Student: The target is an allene oxide cyclase barrel-like domain-containing protein from Actinomycetes.

Its sequence is: MTDVLSTDLTTLAEALKSALGHGSTPTPDAPAVDVDPATGWLTLPELTERVLGGEGEITPVPRVGQVRRYHDEIHTVDGALVGRTEGRLEIVAERAADGHAFAVRTEHVRLYGELFVFSGVNDITAEFAGGWVSTPGVGVTGRYLGVSAVRRILMTPTPMVSRVVLSLCP

The starting minibinder is: MEDFDEMSEELYEDFDEGIDEAVDIASDTLNDIQDDDDKFDDAVDRFNRIFQFIKLYIVYLYKLQ

Here is the predicted structure of the unmutated complex.
Amino acid sequence: MTDVLSTDLTTLAEALKSALGHGSTPTPDAPAVDVDPATGWLTLPELTERVLGGEGEITPVPRVGQVRRYHDEIHTVDGALVGRTEGRLEIVAERAADGHAFAVRTEHVRLYGELFVFSGVNDITAEFAGGWVSTPGVGVTGRYLGVSAVRRILMTPTPMVSRVVLSLCP
Amino acid sequence: MEDFDEMSEELYEDFDEGIDEAVDIASDTLNDIQDDDDKFDDAVDRFNRIFQFIKLYIVYLYKLQ
């Protein structure tokens, strides 16, 4: 590992931290939410996300360089359409110890009339094996502008269908 | 009244531009250290924090407009 790459990341993080200066000031008026008493995070009711289409493929045993773009619909458990996701996955590394494939995931999410952006590094092998993965994000409209968020995703046995949970960090 | 979809697309494009460089750096870094589990997992955590800082910075710049 080169010091130059580590320095670049640290420099970027420090510059952004300095520029931002403070946390968000949310105005919670979202649909029914649960407050996590351990963290203070606000969690929306669980939703269902269904892939409508996409381009590219990530094979069941993912390999570095695979890219998939997708667009999905988000529904309540009762079937009401409440959102959409436009996303991209790129497999970027394989962890040598166990062969797990890791991807960078970038998603633009419309949910309950608000917009969010999520991006992060996920263990895709764990996701394909039925594990929850989390992607951090931020609100970009309205009362959630600048509010930190986490989107959790669990693939289900039903093809192209996932359980998803959005949590907001005040 | 402004068109909600037009403003959203512009902000999304800024996120895509701002994140692309960090994605390349993350890919190179994780490949370089993939044989050391502790360093790899630590780097994943650090990149997730960096991605979050980038998003918040872009929002901050947007608020200044």

Every structure and outcome here is a computed prediction, with no laboratory measurement behind it.

What does the binder replacement F47→L do?

Tutor: It is predicted to be beneficial. In the binder's second helix, F47 only grazes the target's V121, whereas leucine settles against it. The smaller, more flexible side chain may fit this hydrophobic spot better than a flat ring. Elsewhere, the binder's I19, V23 and L30 gain contacts, while its F15 loses the target's V138. This candidate becomes the parent, the design that new replacements are made in and compared with.

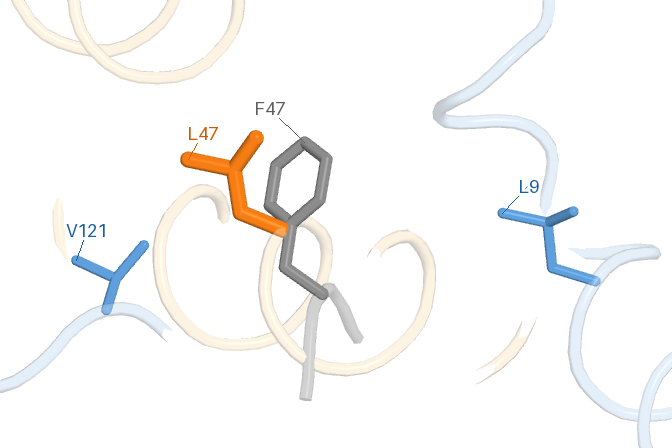
F47→L near the target's L9 and V121, with the old side chain in gray, the new one in orange and target residues in blue. These views use one predicted model apiece and draw its polar contacts as dashes; a bond that most other predictions lack is treated as absent in the text.

Student: What about Y12→R with I19→Y, in the first helix?

Tutor: The modelled interface improves, and both are carried forward. Y12 rests on the target's H108 and L115, while arginine finds no lasting partner in this candidate. I19 touches only the target's T106, but tyrosine spreads across R88, V104, R105 and T106 and hydrogen bonds to the backbone of E90 and V104. A broad ring with a polar tip suits such a mixed surface, so Y19 is the likelier cause, though neither replacement appears alone.

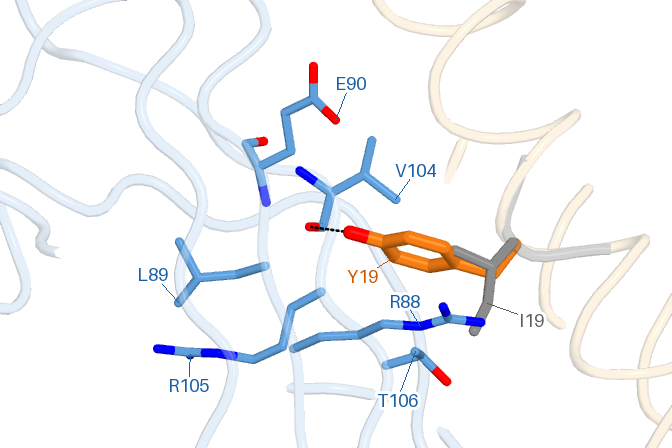
I19→Y among the target's R88, E90, V104, R105 and T106.

Student: And D16→P, in the same helix?

Tutor: The predicted effect is negative. D16 forms a salt bridge with the target's R88, which proline cannot replace. The binder shifts, and although R12 and Y19 find new polar partners, Y19 loses its hold on the target's R88 and V104. Both the missing charge and proline's tendency to distort helices may contribute. The parent keeps D16.

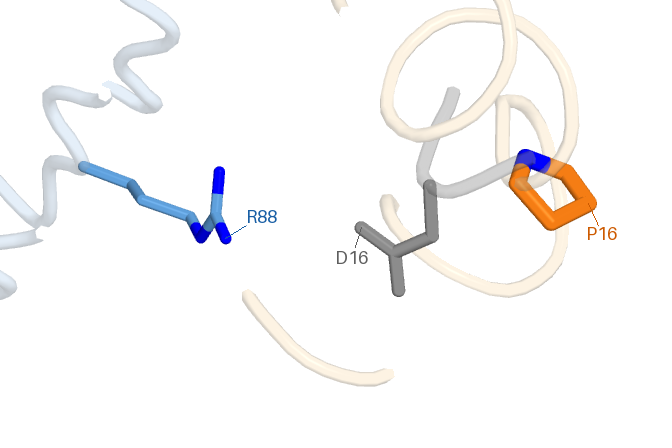
D16→P beside the target's R88.

Student: How does R46→K fare?

Tutor: It is predicted to be neutral, so the parent stands. From the second helix, R46 leans on the target's L5 and hydrogen bonds to its backbone. Lysine keeps the charge but neither interaction, which suggests that they contribute little.

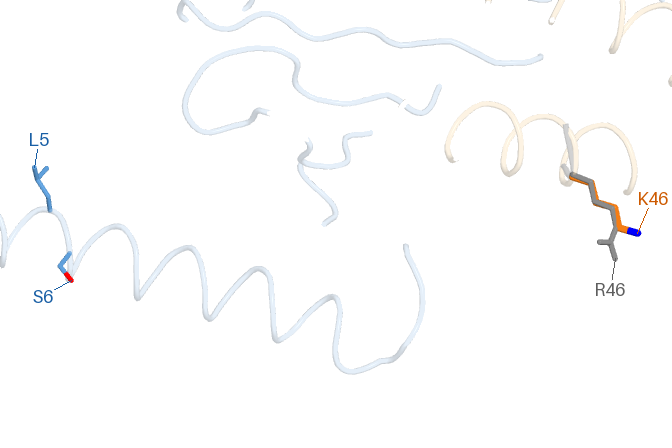
R46→K near the target's L5 and S6.

Student: Suppose we combine D3→V and D41→N.

Tutor: The pair is predicted to be harmless, but is not adopted. D3, in the binder's opening loop, just brushes the target's R110, and valine has no stable contact. In the second helix, asparagine turns D41's salt bridge with the target's R95 into a hydrogen bond. The binder's F4 also leaves the target's L115, and Y19 loses its bond to the V104 backbone, at no evident cost.

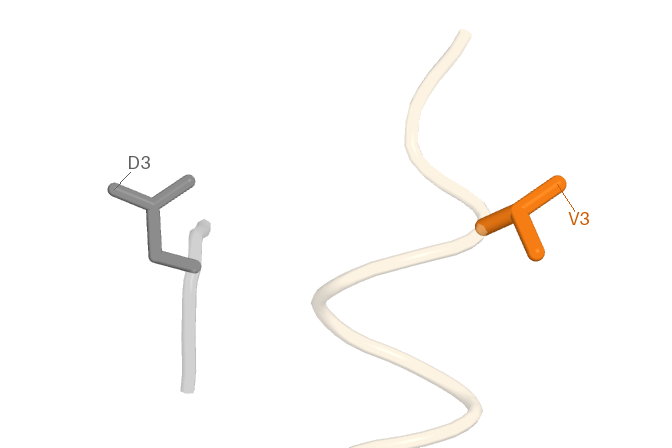
D3→V, with the old binder laid onto the new pose and no target residue close enough to draw.

Student: What does reversing a charge with D42→K do?

Tutor: The modelled interface is about as good as before, and the parent stays. Neither side chain at this second-helix position engages the target, which probably explains the tolerance. A new contact between the binder's M7 and the target's H108 brings no clear gain.

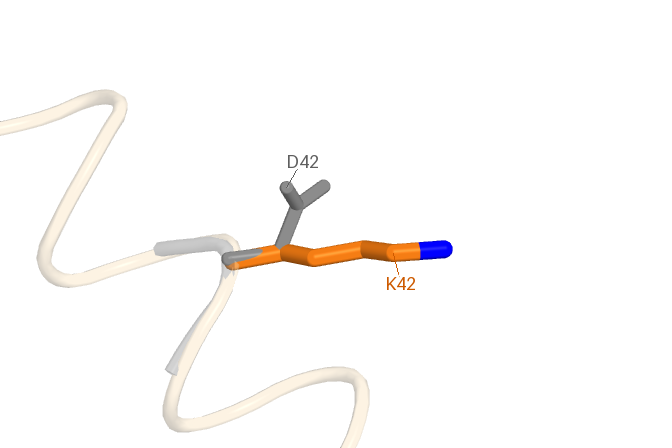
D42→K, with no target residue close enough to draw.

Student: What happens with F4→Q and Q52→V?

Tutor: Together they are predicted to impair binding, and both are dropped. F4, in the opening loop, lies against the target's L115, a hydrophobic contact that glutamine gives up. Q52, in the second helix, touches the target's P136 and G137 and hydrogen bonds to the G137 backbone. Valine is shorter, has no polar group to offer, and reaches only P136. Y19 also loses the target's R105. Since F4's contact disappears harmlessly in an earlier candidate, I suspect Q52→V, but the pair does not separate them.

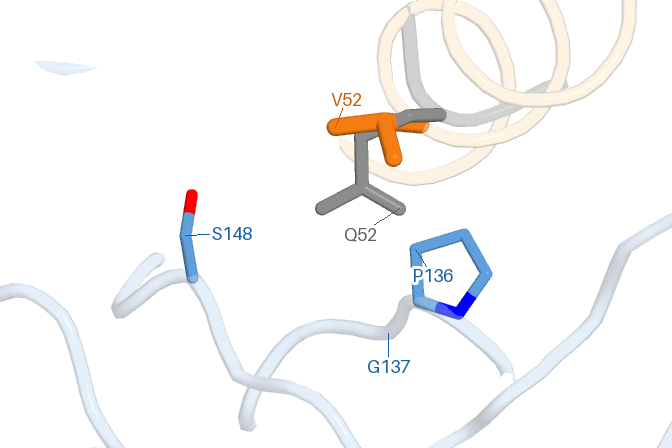
Q52→V beside the target's P136, G137 and S148.

Student: And if we shorten a side chain with R46→A?

Tutor: The predicted effect is neutral, leaving the parent in place. Alanine gives up the contact and backbone hydrogen bond with the target's L5, while the binder's S27 settles against the target's V92. With lysine and alanine both tolerated, arginine looks dispensable here.

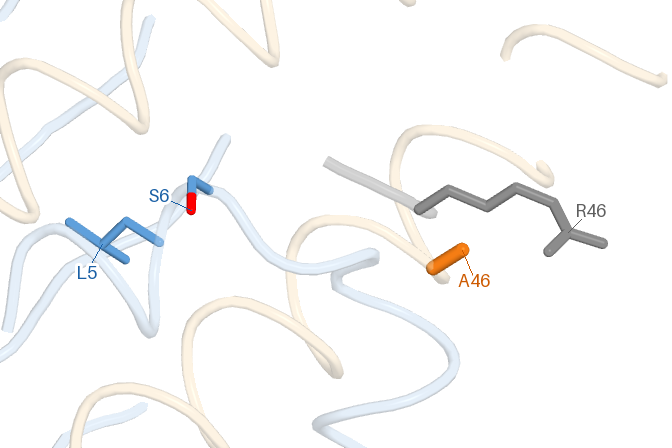
R46→A near the target's L5 and S6.

Student: How about S27→N with F40→I?

Tutor: The modelled interface deteriorates sharply, so neither is kept. In the first helix, asparagine presses more closely than serine on the target's V92, but the nearby binder residue N31 loses its hydrogen bond to the V92 backbone. In the second helix, F40 covers the target's A93, E94, R95 and F102, while isoleucine reaches only R95 and F102. It is hydrophobic too, but may lack the breadth to span this patch. Either replacement could be responsible.

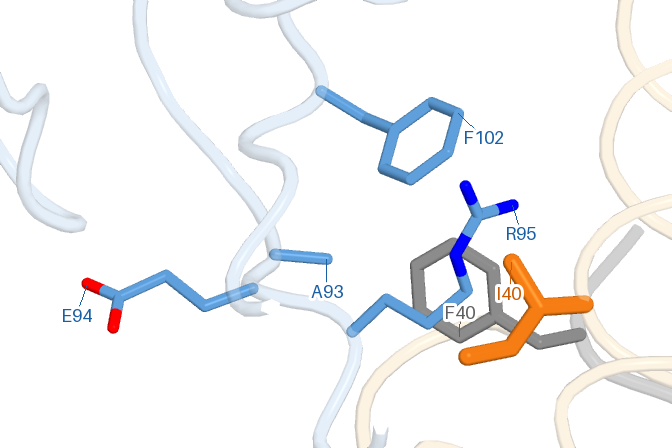
F40→I against the target's A93, E94, R95 and F102.

Student: What do F40→Q and L56→D give?

Tutor: They are predicted to be strongly deleterious and are discarded. The binder can no longer be placed on the target with confidence, so there are no new contacts to read. In the parent, F40 covers the patch around the target's F102, and L56, further along the second helix, meets the target's helix at L16, K17 and L20. Putting polar or charged groups into both largely nonpolar contacts is a plausible cause, though their shares are unknown.

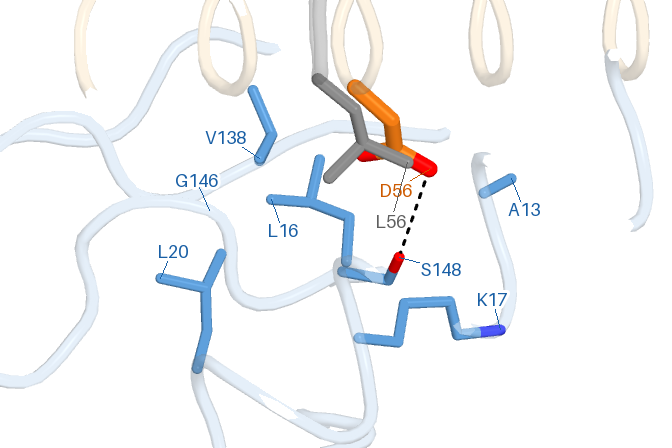
L56→D near the target's L16, K17, L20 and V138.

Student: What is the effect of I25→V with F51→I?

Tutor: The pair is predicted to be helpful and enters the parent. Position 25, in the first helix, has no persistent target contact with either residue. In the second helix, F51 touches the target's V121, whereas isoleucine lies over S119 and G120. Glycine leaves the strand's backbone exposed, and a compact branched side chain may sit there more snugly than a ring. That points to F51→I, without isolating it. The binder's F4 loses the target's L115 along the way.

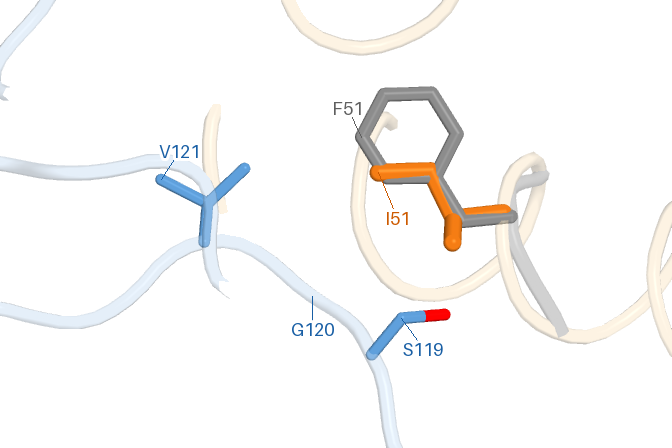
F51→I over the target's S119, G120 and V121.

Student: And A26→L with I33→W, both in the first helix?

Tutor: The predicted effect is strongly negative, and the parent is retained. A26 only skims the target's V92, V104 and V121. Leucine makes firmer contact with V104 and V121, but the binder's L47 loses V121, so leucine may be crowding an occupied space. The binder's M7 and Y62 also lose contacts, while F4, R49 and K55 gain some. Neither isoleucine nor tryptophan at 33 engages the target, yet a bulky ring could disturb the binder itself. The contacts do not settle the cause.

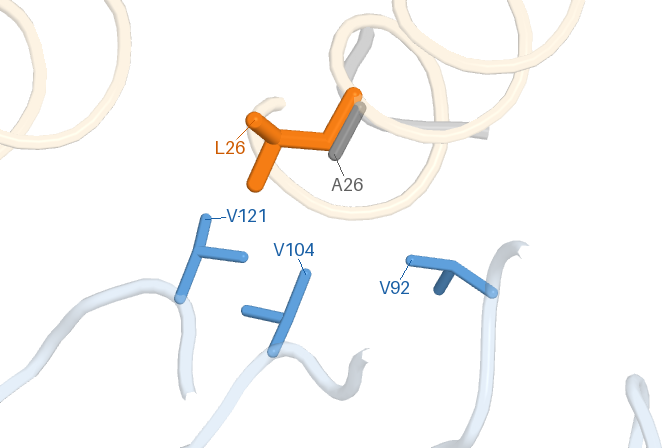
A26→L facing the target's V92, V104 and V121.

Student: What about D20→E together with D42→K?

Tutor: They are predicted to be neutral and are not carried forward. D20, in the first helix, is at the fringe of the target's R88, and the longer glutamate forms no lasting interaction despite the complementary charge. Position 42 still has no partner. The binder's N48 gains the target's G120 without changing the outcome.

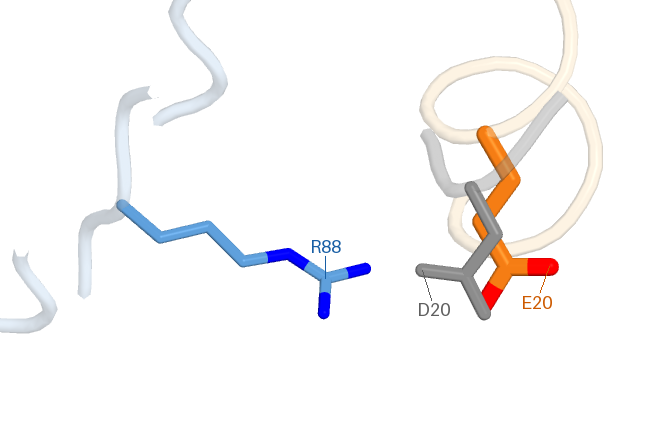
D20→E near the target's R88.

Student: How do Q34→K and D41→N fare together?

Tutor: The modelled interface holds level, as does the parent. Q34, in the loop between the binder's helices, hydrogen bonds to the backbone of the target's E94. Lysine loses that bond but keeps the backbone-to-backbone bond with the target's A96, which needs no particular side chain. N41 again hydrogen bonds to the target's R95 in place of the salt bridge.

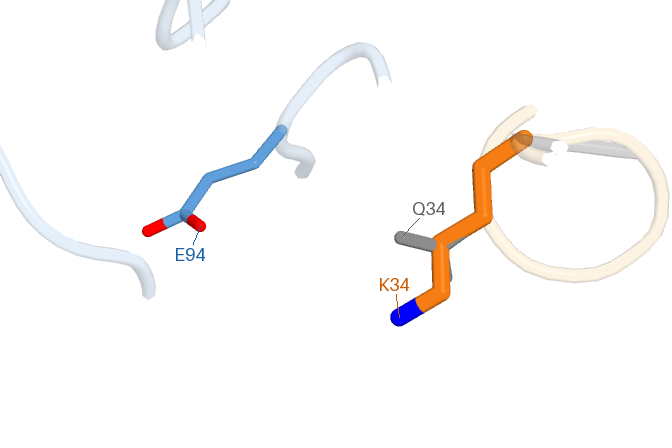
Q34→K beside the target's E94.

Student: And Q34→K paired with R46→K?

Tutor: This combination is predicted to be harmless, with no gain to carry forward. Again the bond to the target's E94 goes and the backbone bond to A96 survives. In the current parent, R46 already lacks a stable target contact, and lysine adds none. The binder's N48 and F53 pick up the target's G120 and A13, respectively, to little effect.

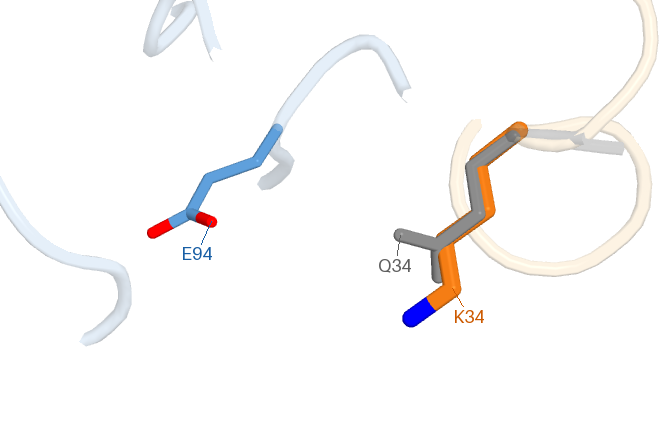
Q34→K next to the target's E94, in the candidate that also carries R46→K.

Student: What do I33→T and F53→Y do?

Tutor: Their predicted effect is neutral, so the parent is unchanged. Position 33 stays clear of the target. F53, in the second helix, rests on the target's L12 and L16, while tyrosine only grazes L16. Its hydroxyl may suit those leucines poorly, but the looser contact has no apparent cost here.

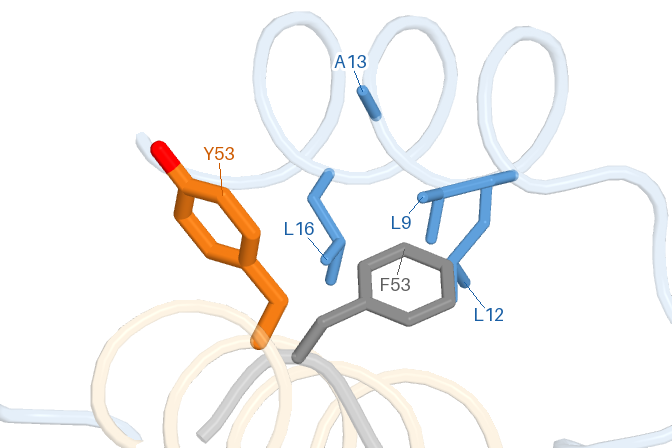
F53→Y near the target's L9, L12, A13 and L16.

Student: What about D42→K alone in the current parent?

Tutor: It is again predicted to be neutral and is left out. Neither aspartate nor lysine holds on to the target, so the charge here seems to matter little.

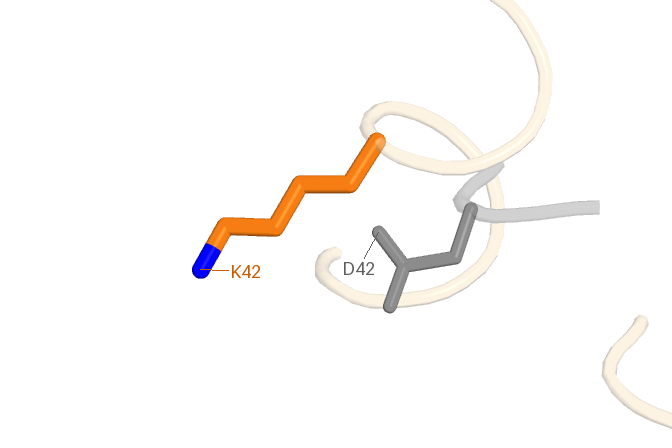
D42→K in the current parent, with no target residue near enough to draw.

Student: And F40→E alone?

Tutor: It is predicted to be very harmful and is rejected. The ring's contacts with the target's A93, E94, R95 and F102 give way to a complex with no reliable arrangement. One might expect glutamate to pair with R95, but the patch appears to need a broad nonpolar surface. This candidate isolates position 40, and it agrees with the large losses in the pairs containing isoleucine or glutamine there.

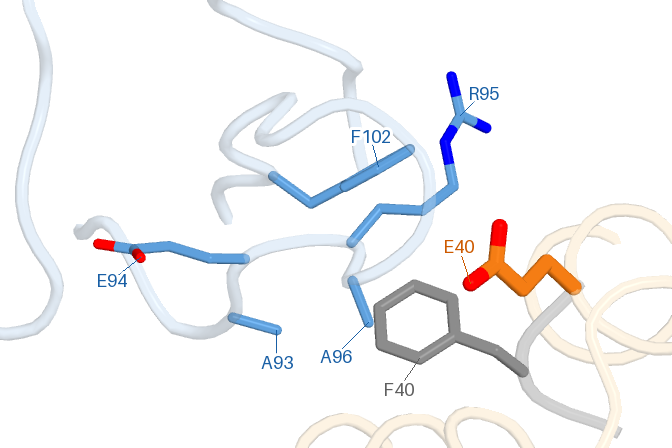
F40→E by the target's A93, E94, R95, A96 and F102.

Student: What does D41→N do by itself?

Tutor: The predicted effect is neutral, and the parent keeps D41. The salt bridge with the target's R95 becomes a hydrogen bond, and the binder's D37 gains contact with R95. An uncharged polar partner seems sufficient.

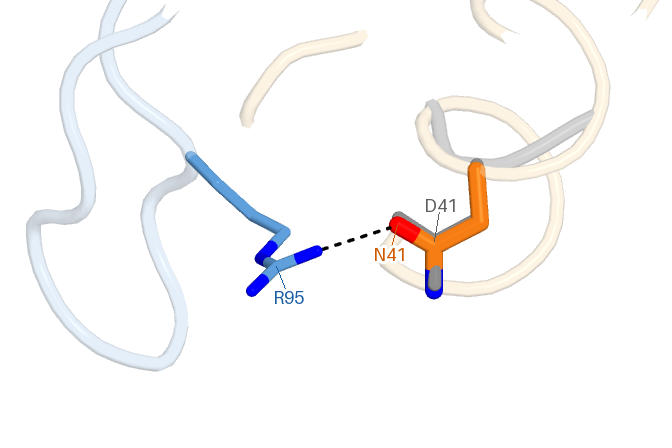
D41→N beside the target's R95.

Student: Which design comes out best overall?

Tutor: The parent carrying Y12→R, I19→Y, I25→V, F47→L and F51→I. Its modelled interface is confident and far better than the starting one.

Its sequence is: MEDFDEMSEELREDFDEGYDEAVDVASDTLNDIQDDDDKFDDAVDRLNRIIQFIKLYIVYLYKLQ

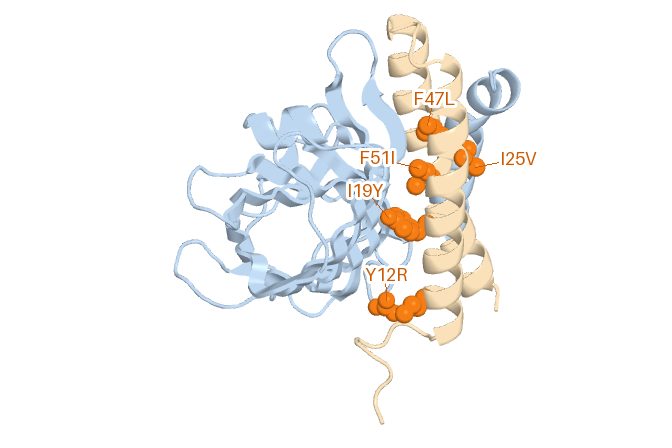
The whole final complex, with the target in pale blue, the binder in pale orange and the side chains that differ from the start as orange spheres.

Student: What does this target want from a binder?

Tutor: The predictions favor a broad aromatic ring at binder position 40, over the target's A93 to R95 and F102. They favor compact aliphatic side chains at 47 and 51, along the target's S119 to V121. In the first helix, they favor tyrosine at 19, lying across the strands and bonding to the V104 backbone, and aspartate at 16, paired with R88. The evidence for 19 and 51 comes from paired replacements, as does the case for keeping Q52 by the target's G137, a hydrophobic residue at 56 and a small one at 26.

The best model also has the binder's F15 on the target's V117 and V140, V44 on F102 and V121, and K55 bonded to S119, though no replacement probes them. Binder positions 34, 41, 42 and 46 tolerate the substitutions tried. The predictions argue most clearly against glutamate at 40 and proline at 16, and they suggest caution with polar groups in hydrophobic contacts or extra bulk where the surfaces already meet.